The target is a Rap1a immunity protein domain-containing protein from Chlorobium, and the sequence used here may cover just one domain of it. Its site is a mostly helical surface, where glycines and hydrophobic side chains lie among charged residues. A 66-residue minibinder lays its first helix along this surface.

Target sequence: MITGNDLVGVWREYKKFDTGQPAKDINAGDFRGYVAGVCDVCNRWLFTTPDGATQGQVCATVGKWLEEHPHRWTEPAMSLVIEALQDAFPFRREKKRRKRFLLFWVTRPDAP

Starting binder sequence: SISAQLTPAERRELEELWNRNEVKAELYQFILDHSGGLSEEIRADTRRAHRESVRLRDAAAAILNS

Every structure and outcome described here is computed, and none has been measured. Each round makes one or two substitutions in the incumbent, the best design so far, and compares the variant with it. Only an improvement replaces the incumbent.

Round 1 makes the substitution N19Y, which is predicted to be neutral. On the binder's first helix, N19 rests against target D30 and G33 and hydrogen-bonds to both the side chain and backbone of D30. Tyrosine touches the same residues without those bonds, so its larger surface may compensate for their loss. The starting design remains the incumbent.

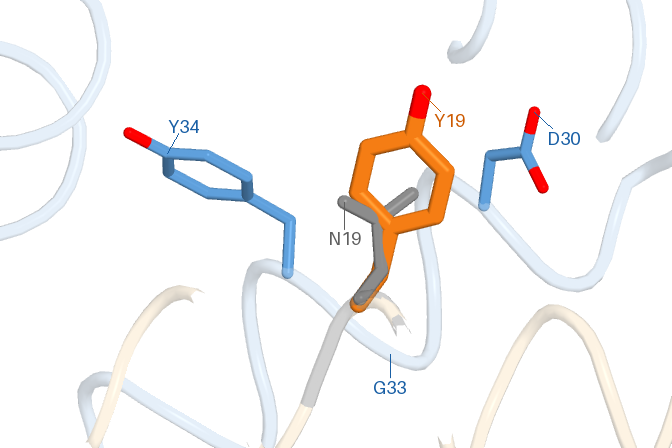
N19Y beside target D30, G33 and Y34, with the old side chain in gray, the new one in orange and target residues in blue. The close-ups each come from a single predicted structure, whose polar contacts are dashed; a bond that most other predictions lack is treated as absent in the text.

In round 2, E26F/S35I is predicted to be beneficial. Binder position 26 lies against target M78 before and after, and an aromatic ring is plausibly a better partner for methionine than a carboxylate, which is costly to strip of water. Loop position 35 has no lasting target contact as either residue. That points toward F26, although the pair was not separated. Both substitutions are carried forward.

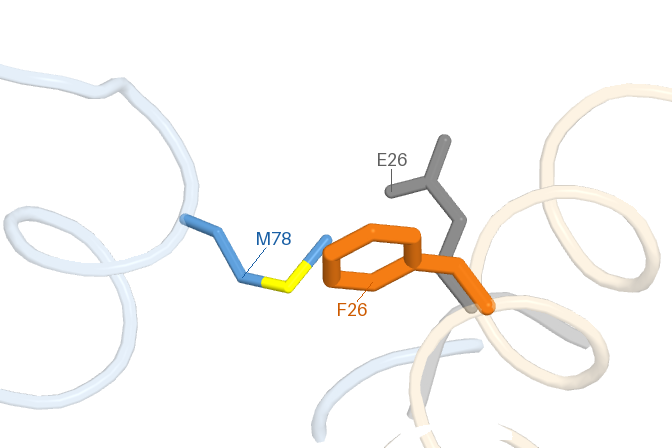
E26F next to target M78.

Round 3 tries I31H/T46M, which is expected to reduce affinity. Binder I31 sits against target W45, and histidine exchanges that nonpolar contact for a hydrogen bond, perhaps a poor trade beside a large hydrophobic ring. Position 46, on the binder's second helix, makes no consistent contact with the target, but an indirect effect cannot be excluded.

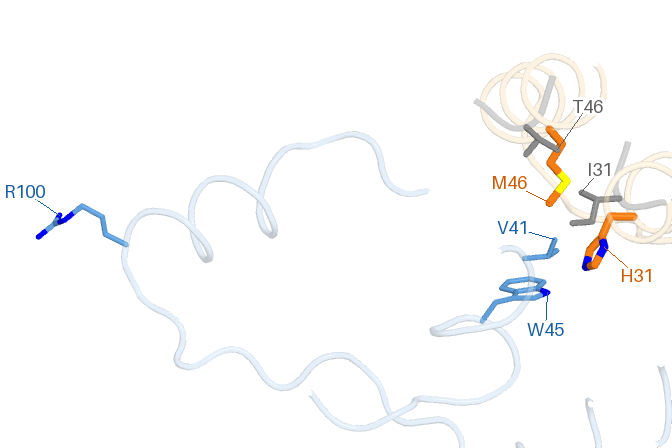
I31H/T46M with target V41, W45 and R100.

E16W, in round 4, is predicted to be strongly deleterious. Binder E16 lies across target G29, R32 and G33 and forms a salt bridge with R32. Tryptophan loses the bridge and the G29 contact, the binder shifts, and binder R12 parts from target D25. Glycines let a neighboring helix approach closely, so a bulky, rigid ring probably lacks room here.

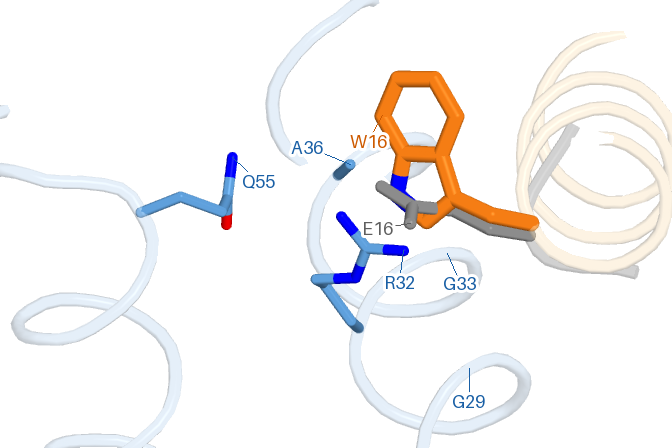
E16W among target G29, R32, G33, A36 and Q55.

Round 5 introduces R12E/E15T, and the pair is expected to enhance affinity. Binder R12 touches target F17 and forms a salt bridge with D25. Glutamate still touches both, adds target A28 and G29, and bridges to R32, while binder R11 takes over the pairing with D25. At binder position 15, threonine removes a negative charge near target D30 and adds G29 to the contacts with I26 and D30. Better charge matching at either position could explain the gain. This variant becomes the incumbent.

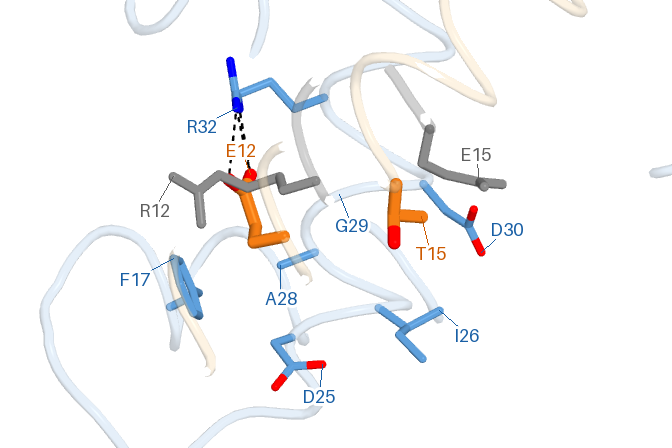
R12E/E15T with target F17, D25, I26, A28, G29, D30 and R32.

For round 6, I35W is predicted to be deleterious. In the binder's loop, I35 only grazes target W105, and tryptophan finds no stable partner despite its size. So small a change in contacts does little to explain the result, and I35 stays.

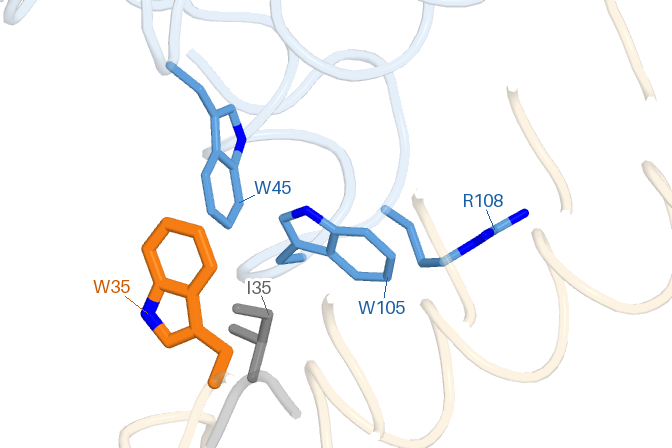
I35W shown with target W45, W105 and R108.

Round 7 tests V23S, which is expected to reduce affinity sharply. Binder V23 nestles against target Y34, G37 and V38. Serine hydrogen-bonds to the backbone of Y34 but no longer reaches V38, and the binder moves, taking its P8 and R11 away from target D25. A new hydrogen bond apparently cannot replace a snug nonpolar fit in the middle of the interface.

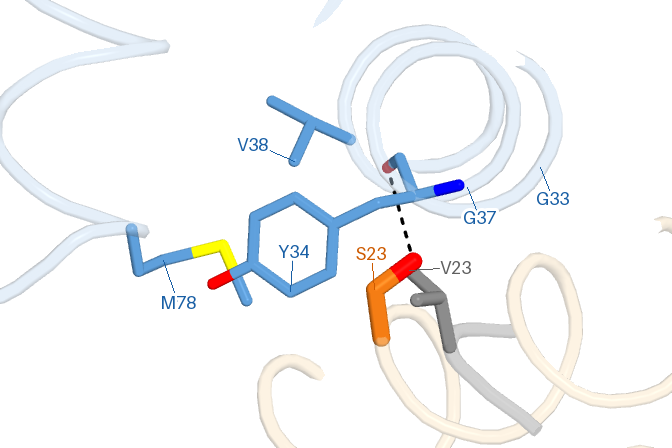
V23S near target Y34, G37 and V38.

With E12A in round 8, a large drop in affinity is predicted. Of the glutamate's contacts with target F17, D25, A28, G29 and R32, alanine keeps only D25. The binder also changes position, and its R11 loses the salt bridge to D25. This single substitution suggests that E12 anchors its end of the helix through reach, charge or both.

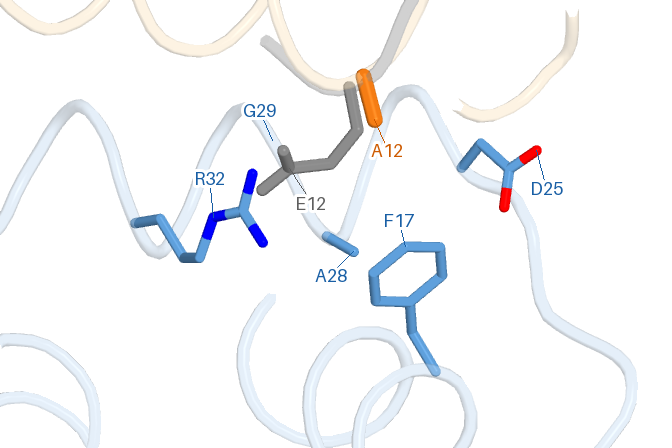
E12A alongside target F17, D25, A28, G29 and R32.

Round 9 brings L27A, predicted to be highly deleterious. Binder L27 spans target V41 and M78, whereas alanine reaches only V41. The shorter side chain probably leaves a gap over this hydrophobic patch, so being nonpolar appears insufficient without the size to fill the space.

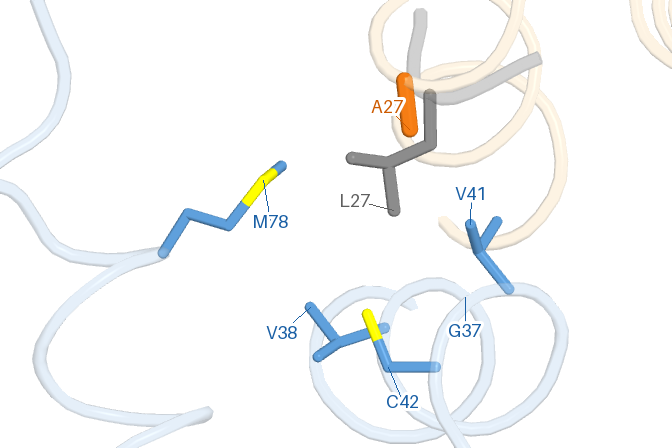
L27A facing target V38, V41, C42 and M78.

In round 10, A9S/N19F is expected to reduce affinity greatly. Serine gives up binder A9's faint contact with target F17. Phenylalanine stays against target D30 and G33 but cannot hydrogen-bond to the D30 backbone. Binder P8 and R11 also leave target D25, though some nonpolar contacts appear elsewhere. Tyrosine lost the same hydrogen bond with a neutral prediction, so that loss alone is an unlikely explanation. The missing ring hydroxyl, A9S or their combination may be responsible.

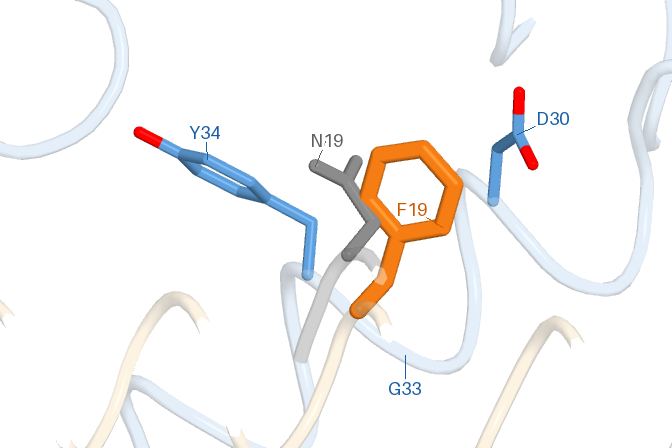
N19F beside target D30, G33 and Y34.

G36P, the substitution in round 11, is predicted to be strongly deleterious. Binder G36 merely brushes target R108, and proline holds no regular contact, which hardly accounts for so large an effect. Glycine permits backbone angles that proline forbids, so the cost may lie in the shape of the binder's loop.

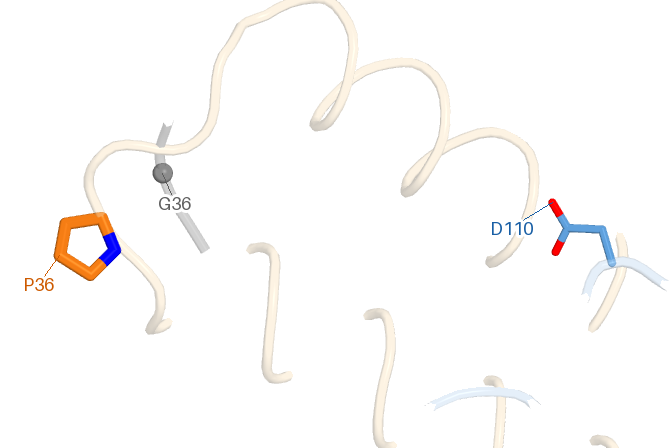
G36P shown with target D110.

Round 12 combines W18H/R20A, and predicted affinity falls steeply. In the incumbent, W18 only skims target D30, while R20 lies over target G33 and A36 and forms a salt bridge with D40. The variant cannot be placed reliably on the target, so its contacts are unknown. Removing the arginine seems the likelier cause, but W18H may contribute.

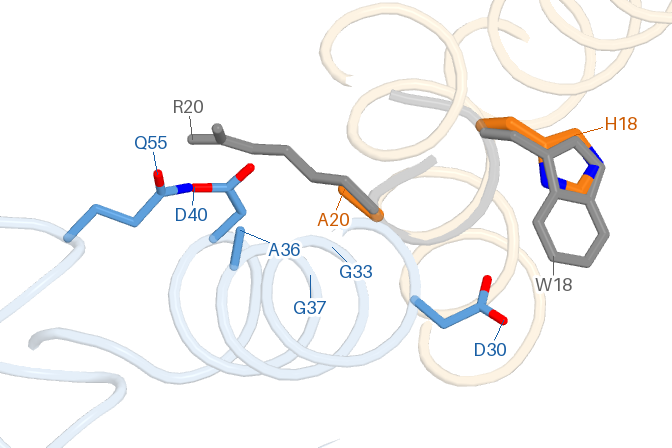
W18H/R20A with target D30, G33, A36 and D40.

Round 13 makes R11K/T15S, which is predicted to be deleterious. Binder R11 rests on target D25 and I26 and pairs with the charge of D25. Lysine keeps the positive charge but scarcely reaches either. At binder position 15, serine gains hydrogen bonds to target I26 and D30 while losing threonine's close packing against D30. Even conservative substitutions can remove useful shape, here perhaps arginine's broad tip or threonine's methyl group.

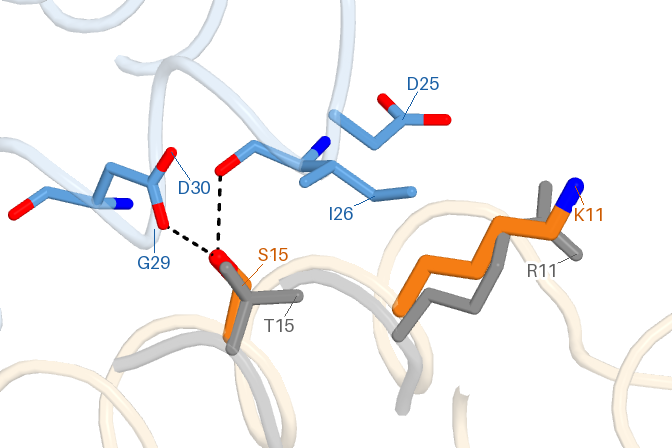
R11K/T15S near target D25, I26, G29 and D30.

W18N/G37E follows in round 14 and is expected to reduce affinity substantially. Asparagine loses binder W18's light touch on target D30, the new loop glutamate just reaches target R108, and binder E16 loses its salt bridge to target R32. These changes explain the size of the effect poorly. Asparagine is a weak helix former and loop glycines often enable turns, so either substitution might disturb the binder's own structure.

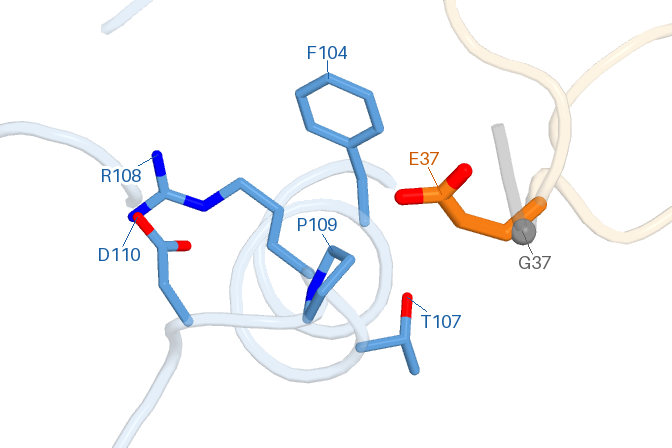
Binder G37E with target F104, T107, R108, P109 and D110.

In round 15, E16M is predicted to be beneficial. Methionine keeps the glutamate's packing against target G29, R32 and G33, while giving up the salt bridge to R32 and a hydrogen bond to target Q55. Taken with E16W, this suggests that fit matters more than charge here: a slender, flexible, nonpolar chain can cover the glycines where a broad ring fits poorly. M16 joins the incumbent.

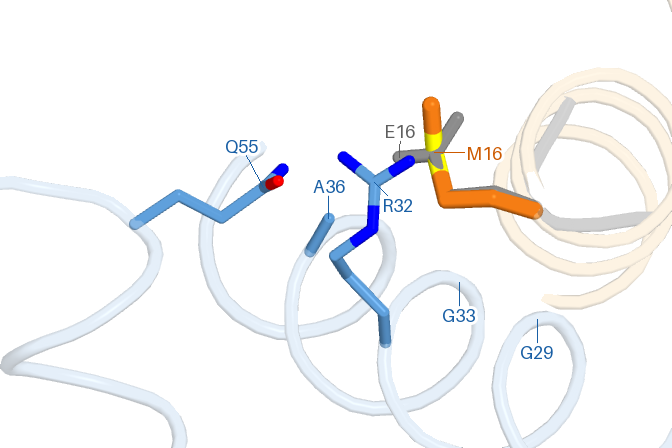
E16M among target G29, R32, G33, A36 and Q55.

Round 16 tries K24W, which is expected to reduce affinity severely. Binder K24 runs along target G37, D40 and V41 and forms a salt bridge with D40. No dependable binding arrangement emerges for the variant. Tryptophan cannot supply the positive charge and may also crowd the target helix, so K24 is retained.

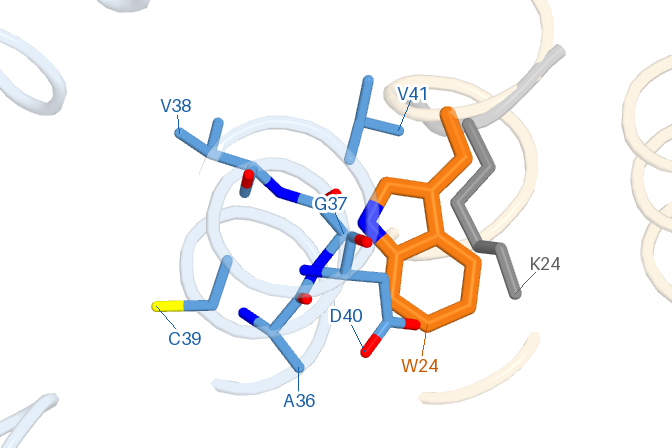
K24W laid onto the incumbent's pose, near target G37, D40 and V41.

The best design overall is the incumbent from round 15. It carries R12E/E15T/E16M/E26F/S35I and is predicted to bind far better than the starting design.

Final binder sequence: SISAQLTPAEREELTMLWNRNEVKAFLYQFILDHIGGLSEEIRADTRRAHRESVRLRDAAAAILNS

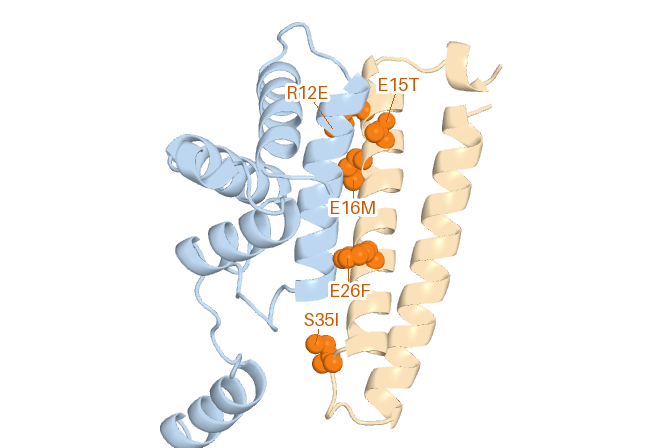
The whole final complex, with the target in pale blue, the binder in pale orange and side chains that differ from the start as orange spheres.

Against this target, the predictions favor a binder helix with a closely fitted nonpolar face. Binder V23 covers target Y34, G37 and V38, and L27 spans target V38, V41 and M78. Binder F26 and I31 extend that face to target M78 and W45, though neither position was varied alone. Over target G29 and G33, a flexible methionine is preferred at binder position 16, while position 19 accepts asparagine or, in the starting design, tyrosine.

Around this face, the predictions favor complementary charges: binder E12 for target R32, binder R11 for target D25, and binder R20 and K24 for target D40, with an uncharged T15 beside target D30. The evidence is most direct for E12 and K24, which were each replaced singly. The predictions argue against bulky rings at binder positions 16 and 24, a small polar residue at 23, truncation at 12 or 27, and tryptophan at 35 or proline at 36 in the loop.